Side-chain changes in a minibinder against an Enterobacterales prophage protein

The surface that the binder covers on this prophage protein from Enterobacterales is mostly helical, with a short loop at one end. Aromatic and aliphatic side chains lie among charged ones of both signs, and the 90-residue minibinder sets its first two helices against them.

Target sequence: MDEREVTFSLSYEQLLQETEELIKKYDLNKTGEHYAHNYIMARDILSFWHRLALKGKRGPADASIYERIEADWERLDALIRNGSSAA

Starting binder sequence: SPYTERAEELARRFKRLLRRYVELSMRQGDEEEADRIVYAIRTAVFDARAALDLADPDDPAAQAAAVARIEEFVDELERHVRRREEEERQ

In silico complex, binder last:
Amino acid sequence: MDEREVTFSLSYEQLLQETEELIKKYDLNKTGEHYAHNYIMARDILSFWHRLALKGKRGPADASIYERIEADWERLDALIRNGSSAA
Amino acid sequence: SPYTERAEELARRFKRLLRRYVELSMRQGDEEEADRIVYAIRTAVFDARAALDLADPDDPAAQAAAVARIEEFVDELERHVRRREEEERQ
Repeated sequence: MDEREVTFSLSYEQLLQETEELIKKYDLNKTGEHYAHNYIMARDILSFWHRLALKGKRGPADASIYERIEADWERLDALIRNGSSAA
Repeated sequence: SPYTERAEELARRFKRLLRRYVELSMRQGDEEEADRIVYAIRTAVFDARAALDLADPDDPAAQAAAVARIEEFVDELERHVRRREEEERQ
């Protein structure tokens, strides 16, 4: 049994920014040669972020943090579905 | 596309149900289950929507199947909401 726990610190905003930057690196143009692969990769990144955001929330549970997570999820989902590339 | 239009209707319904589910779960103090259910159902709906987005536009059976999967998981979230509402009445 591993007795040591390594911890690190990353704010919600830093985690969100890293996730968004990673998603934007994929060419999500629907006519692109690798669209299906890139779409799946971006989707998996968003799902992993969602899992981490839910696990990493702190303090008393209330609806406001879930609303924030959902709003950011929807914004990133829209980037993926609409095929926006990094500016 | 009528499939995309239906998926957007289901997304709006999902959003209303998710907000309701979270409200009930927080009132009942059950955040651990809420985290599991929110993640699981959002992921399932998201995966089903990806199947729709990637389906051959000339394959209406595949598109309909993807929409049916989305609706199945949105219905599952509704059942969780109904369960929470029943628990409050007791």

All structures here are computed, and each outcome comes from comparing predicted interfaces, with nothing measured. Each candidate carries mutations in the binder and is judged against the baseline, the best design so far, which at first is the starting sequence.

The first candidate combines D47E and R49W in helix 2 and is predicted to bind more weakly. In the baseline, binder Asp47 forms a salt bridge with target Arg43, while binder Arg49 sits near the like charge of target Arg81. The mutant cannot be placed reliably on the target, so its contacts are unknown.

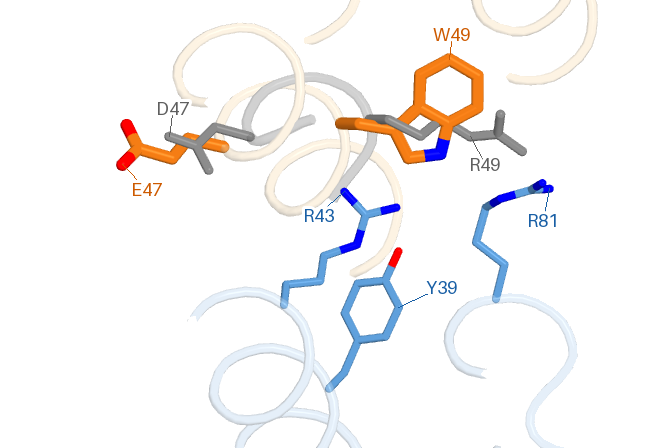
D47E and R49W near target Tyr39, Arg43 and Arg81, with old side chains in gray, new ones in orange and target residues in blue. Each close-up shows one of several predicted models, with close polar atoms joined by dashes; the text goes by what most predictions agree on, which may be fewer bonds.

With R49W alone, the modelled interface also deteriorates. Removing a positive charge beside target Arg81 looks attractive, but tryptophan may be too bulky or too nonpolar for the site. The binding geometry is too uncertain to check that idea.

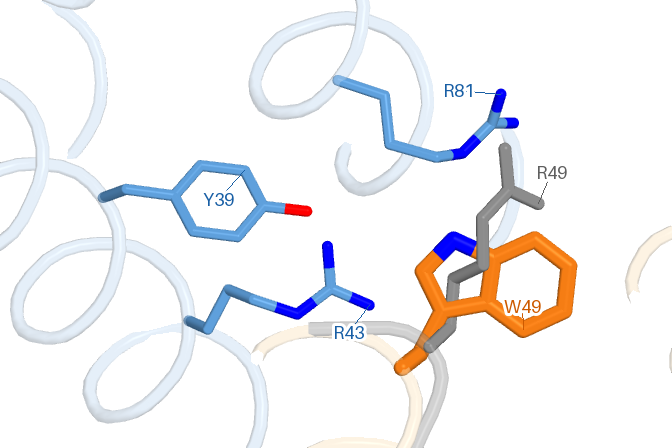
R49W with target Tyr39, Arg43 and Arg81.

R42F, in the middle of helix 2, is predicted to be harmful. Binder Arg42 lies against target His50 and Trp73 and forms a salt bridge with target Glu70. A phenyl ring could in principle suit the aromatic neighbours, but it cannot pair with the carboxylate, which may be why the binder no longer finds a well-defined position.

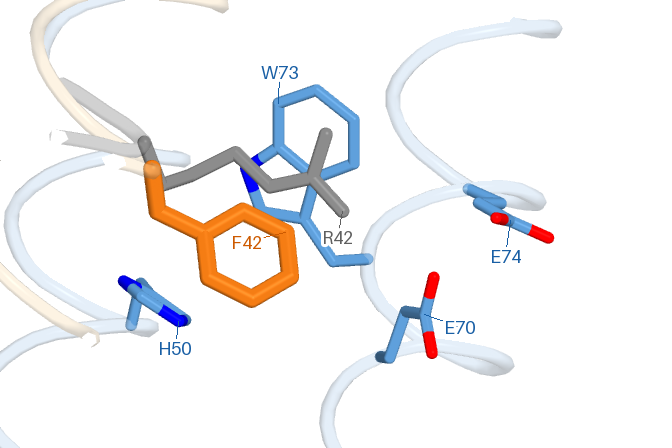
R42F among target His50, Glu70, Trp73 and Glu74.

Together, D35S and R42Q are predicted to destabilize the complex. Binder Asp35, in helix 2, normally pairs with target Lys57 and hydrogen-bonds to target Tyr66. The candidate thus removes the charges behind salt bridges at both positions, a plausible cost, although its structure is unreliable and the two effects cannot be separated.

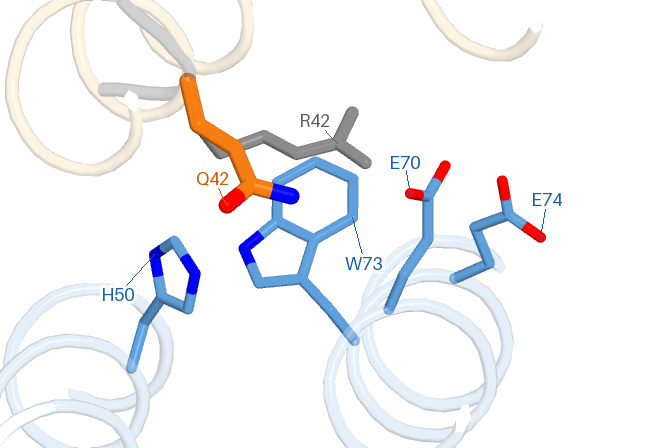
R42Q, laid onto the baseline pose, with target His50, Glu70, Trp73 and Glu74.

The candidate carrying R42H and L54I is predicted to bind worse. Binder Leu54, far along helix 2, nestles among target Tyr35, Ala36, Tyr39 and Ile40. Isoleucine keeps the hydrophobicity but branches closer to the backbone, while histidine at 42 is shorter than arginine and mostly neutral. Either could disturb the fit, and the model offers no dependable arrangement to inspect.

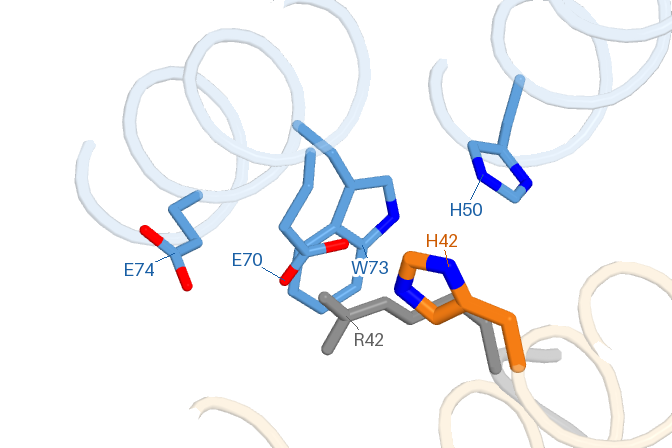
R42H beside target His50, Glu70, Trp73 and Glu74.

With M26L in helix 1, the modelled interface improves. Binder Met26 touches Ala61 and Asp62 in the target loop, along with target Tyr66. Leucine keeps these partners and adds target Ala63, which binder Val22 gives up. Since that contact only changes hands, the gain may come from a more compact, less flexible side chain fitting the same hollow. M26L is carried forward.

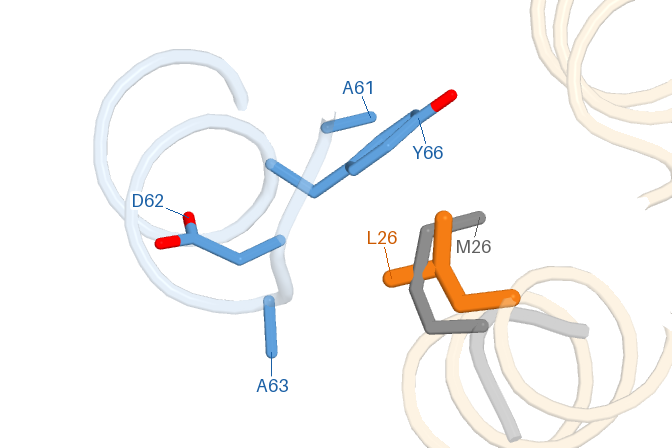
M26L against target Ala61, Asp62, Ala63 and Tyr66.

On this new baseline, R42Y with F46D is predicted to bind far more weakly. Binder Phe46, one turn from Arg42, rests against target Arg43, Leu46 and Trp73. Aspartate would bring a charge to that partly nonpolar patch, just as tyrosine at 42 gives up the ion pair with target Glu70. Both explanations are inferences, because the mutant's placement is uncertain.

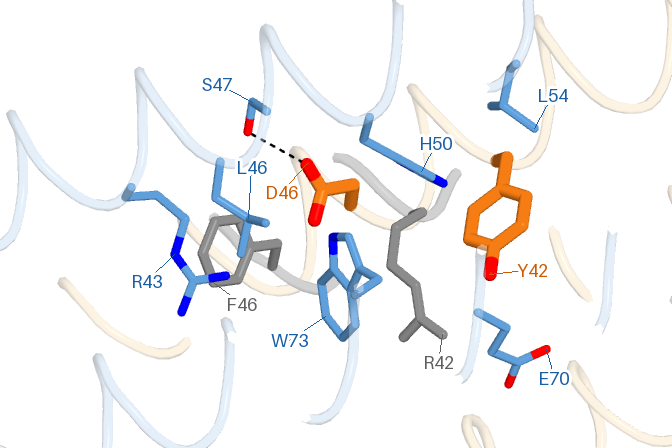
R42Y and F46D with target residues including Arg43, Leu46, His50, Glu70 and Trp73.

Y39S, in helix 2, makes the modelled interface deteriorate sharply. The ring of binder Tyr39 lies against target His50 and Arg51, both good partners for an aromatic face. Serine is probably too small to cover them, and the lack of a convincing docked structure suggests that this packing matters a great deal.

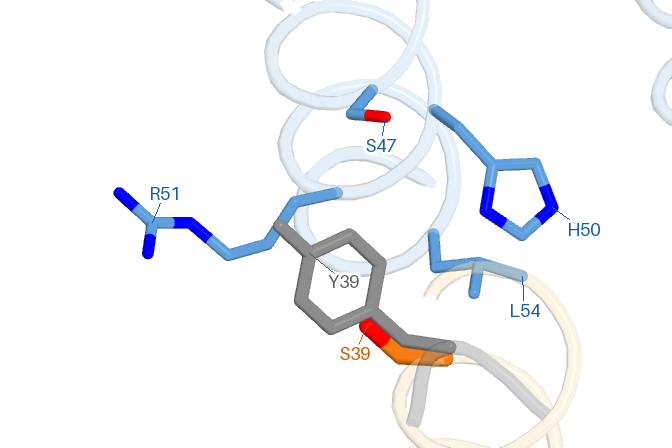
Y39S facing target Ser47, His50, Arg51 and Leu54.

R42H on its own is predicted to be very harmful, and it leaves the binding mode unresolved. Every replacement for binder Arg42 so far, whether aromatic or polar, alone or paired, has come with a setback. The likely common factor is that none offers both a long chain to lay along target His50 and Trp73 and a firm positive charge for target Glu70.

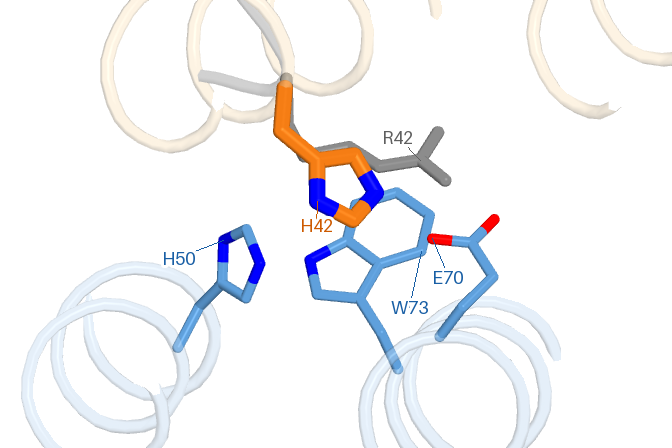
R42H, superimposed on the baseline pose, with target His50, Glu70 and Trp73.

The candidate with R19L and L54N is predicted to bind much worse. In the baseline, binder Arg19 in helix 1 forms a salt bridge with target Glu67, which leucine cannot make. Asparagine at 54 would meanwhile put a polar amide into the hydrophobic cluster of target Tyr35, Ala36, Tyr39 and Ile40. Either change might be costly, but the computed complex is too doubtful to show what happens at the two sites.

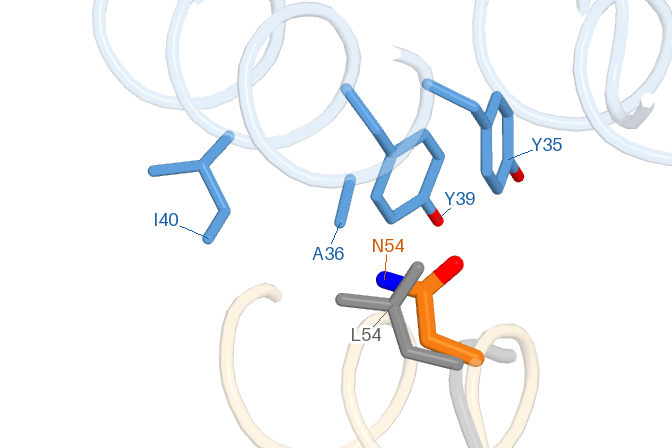
L54N, overlaid on the baseline pose, with target Tyr35, Ala36, Tyr39 and Ile40.

Combining E8Q with Y39Q is predicted to destabilize the complex. Binder Glu8, early in helix 1, has a salt bridge to target Arg81 that a neutral amide cannot reproduce, and glutamine at 39 has no ring for target His50 and Arg51. Without a trustworthy structure or either single mutant, the loss cannot be assigned to one of them.

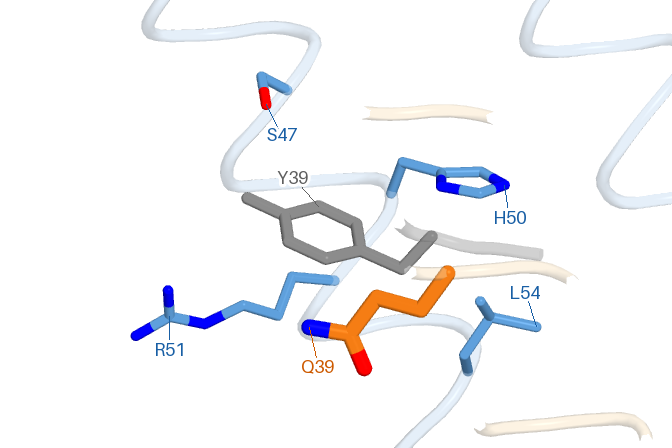
Y39Q opposite target Ser47, His50, Arg51 and Leu54.

R36D, a charge reversal in helix 2, is predicted to stabilize the complex. Binder Arg36 has no lasting contact with the target, whereas aspartate forms salt bridges with target Arg51 and Lys55. The benefit probably comes from presenting a negative charge to this basic patch in place of a positive one. R36D joins M26L in the baseline.

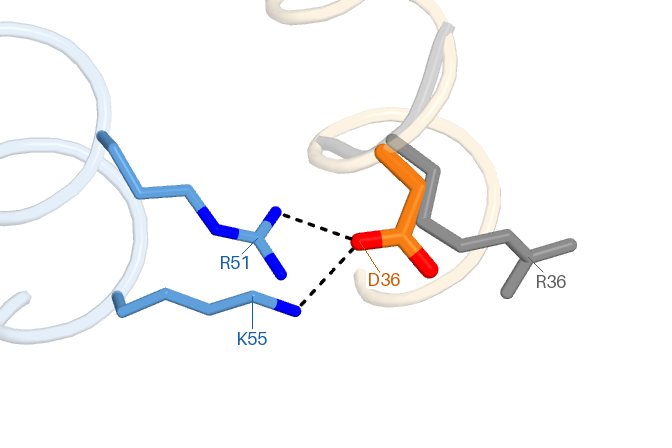
R36D with target Arg51 and Lys55.

With L26M and F46V together, the modelled interface deteriorates greatly. Methionine at 26 still reaches target Ala61, Asp62 and Ala63 but loses target Tyr66. Valine at 46 keeps target Arg43 and Trp73 but no longer meets target Leu46. Elsewhere, binder Asp35 stops leaning on target Tyr66, and binder Tyr39 comes away from target His50. The packing seems to loosen in several places. Reversing the favorable M26L probably accounts for some of this, and the valine's share is unknown.

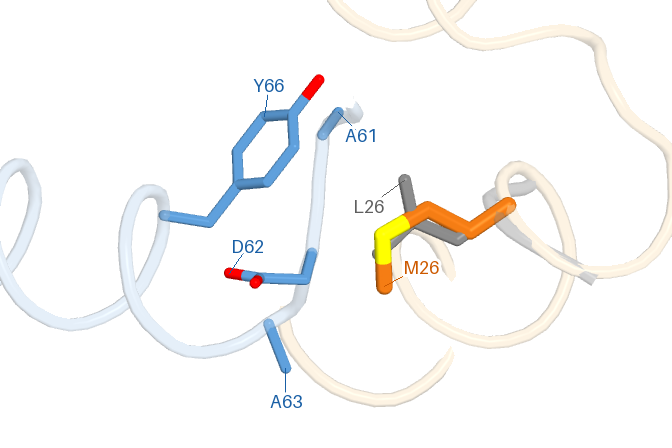
L26M beside target Ala61, Asp62, Ala63 and Tyr66.

The candidate pairing Y39W with F46S is predicted to bind far more tightly. Tryptophan keeps the contacts with target His50 and Arg51 and adds a hydrogen bond to the backbone of target Ser47. Serine gives up the phenylalanine's packing against target Arg43, Leu46 and Trp73, and instead hydrogen-bonds to that arginine. Further contacts appear along helix 2: binder Thr43 hydrogen-bonds to target Ser47, binder Arg49 lies against target Arg81, and binder Asp53 forms a salt bridge with the same Arg81.

One reading is that a larger ring at 39 and a small, neutral, polar group at 46 let the helix seat itself better. That would fit the losses in candidates with serine or glutamine at 39, and with charged aspartate or branched valine at 46. Neither mutation is tested alone, however, so the credit belongs to the pair, and both are carried forward.

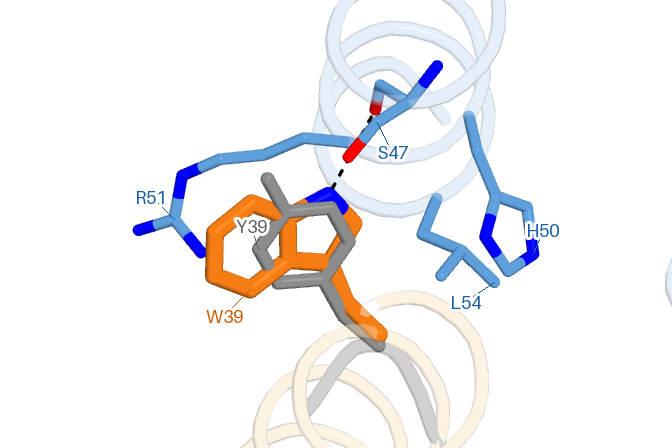
Y39W with target Ser47, His50, Arg51 and Leu54.

E32G, early in helix 2, is predicted to be harmless but brings no gain. Binder Glu32 only grazes target Lys55, and glycine makes no persistent contact, so there is apparently little to lose at the interface. The baseline keeps its glutamate.

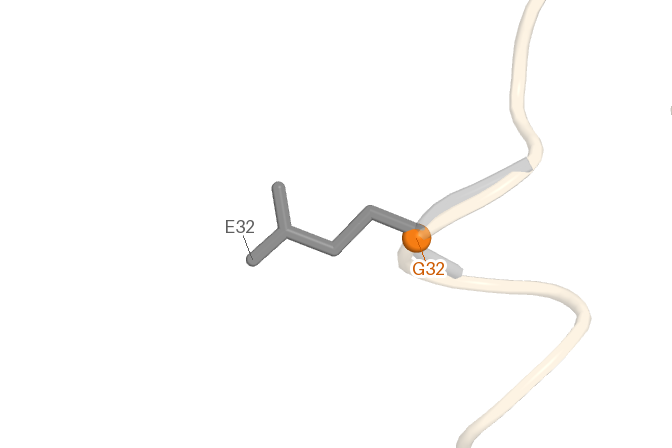
E32G, with no target residue near enough to be drawn.

R19K leaves the modelled interface essentially unchanged. The salt bridge from binder Arg19 to target Glu67 dwindles to a marginal contact with lysine, which suggests that this ion pair contributes little. It also points toward L54N as the larger problem in the earlier pairing with R19L, though only tentatively, since lysine retains a charge that leucine lacks. The mutation is not adopted.

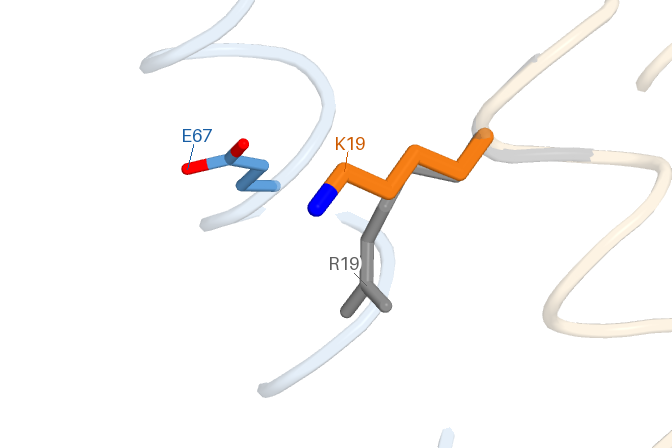
R19K next to target Glu67.

A50Y, in helix 2, is predicted to destabilize the complex severely. Binder Ala50 sits against target Tyr39, and tyrosine keeps that contact while also reaching target Arg43. However, binder Asp53 loses its salt bridge with target Arg81, and binder Leu54 parts from target Ile40. The large ring probably acts as a wedge, lifting this end of the helix where a methyl group lets it lie close.

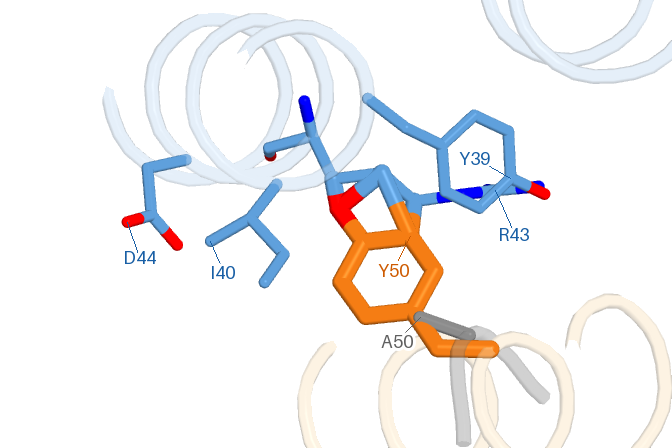
A50Y among target Tyr39, Ile40, Arg43 and Asp44.

With E31A, near the start of helix 2, the candidate is predicted to bind about as well as the baseline. Binder Glu31 rests on Ala61 of the target loop, while alanine just brushes target Ala61 and Tyr66. The glutamate has no salt bridge to the target, and its packing appears dispensable. The baseline stays as it is.

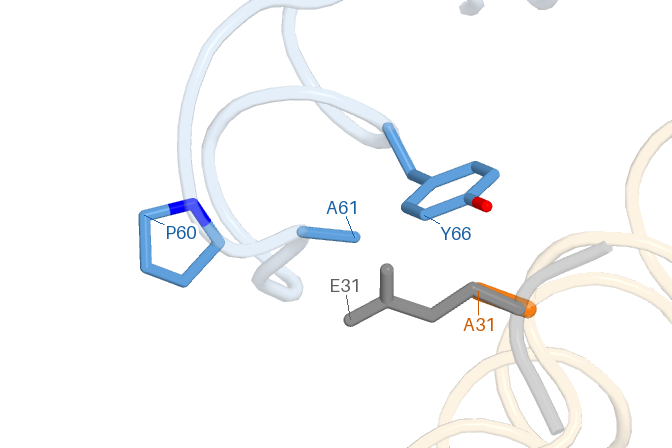
E31A near target Pro60, Ala61 and Tyr66.

L54R is predicted to be harmful. Whereas binder Leu54 fits among target Tyr35, Ala36, Tyr39 and Ile40, arginine holds on to Tyr39 alone. Binder Arg49 also loses its packing against target Arg81, and binder Asp53 its salt bridge there. A long, charged side chain seems a poor match for this hydrophobic pocket. The candidates containing isoleucine or asparagine here also fare worse, which is consistent with a need for leucine's shape as well as its nonpolar character, although each has a second mutation.

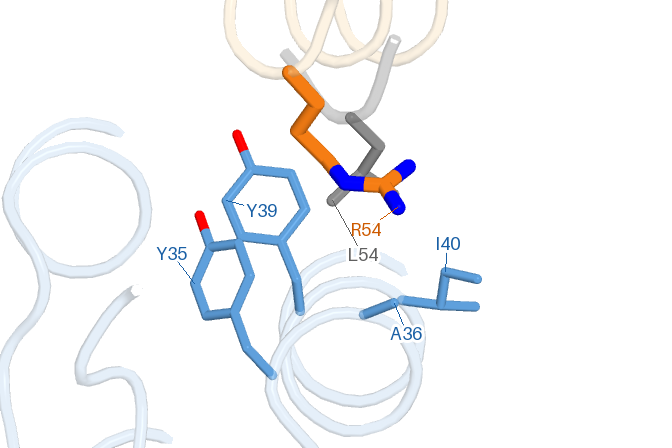
L54R with target Tyr35, Ala36, Tyr39 and Ile40.

The best design overall carries M26L, R36D, Y39W and F46S. It is predicted to bind far better than the starting design, and its interface is modelled with confidence.

Final binder sequence: SPYTERAEELARRFKRLLRRYVELSLRQGDEEEADDIVWAIRTAVSDARAALDLADPDDPAAQAAAVARIEEFVDELERHVRRREEEERQ

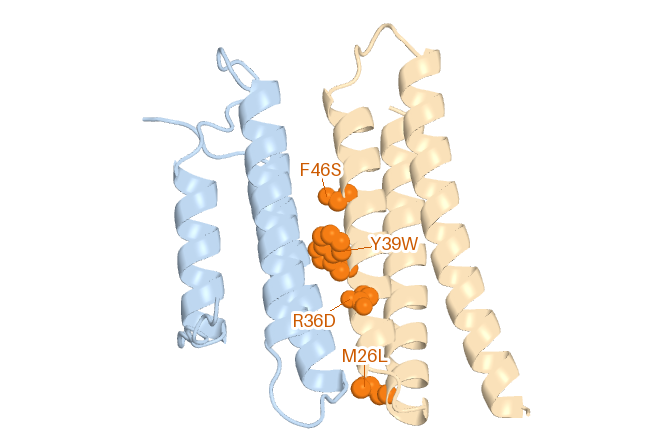
The whole final complex, with the target in pale blue, the binder in pale orange and the side chains that differ from the start as orange spheres.

For this target, the predictions favor an interface carried mainly by binder helix 2. At its centre they favor arginine at 42, lying along target His50 and Trp73 and pairing with target Glu70, and an aromatic ring at 39 against target His50 and Arg51, best as tryptophan accompanied by serine at 46. Aspartate at binder position 36 complements target Arg51 and Lys55, and the neighbouring Asp35 serves target Lys57 and Tyr66, though its own contribution is not isolated. Leucines suit the two ends of the site, at binder position 26 by the target loop and at 54 in the hydrophobic pocket, while position 50 does better with a small alanine than with tyrosine.

Binder positions 19, 31 and 32 tolerate lysine, alanine and glycine respectively, with no predicted gain. What the predictions argue against is replacing binder Arg42, removing the ring at 39, putting a bulky aromatic at 49 or 50, and bringing a charge, or probably a polar amide, to position 54.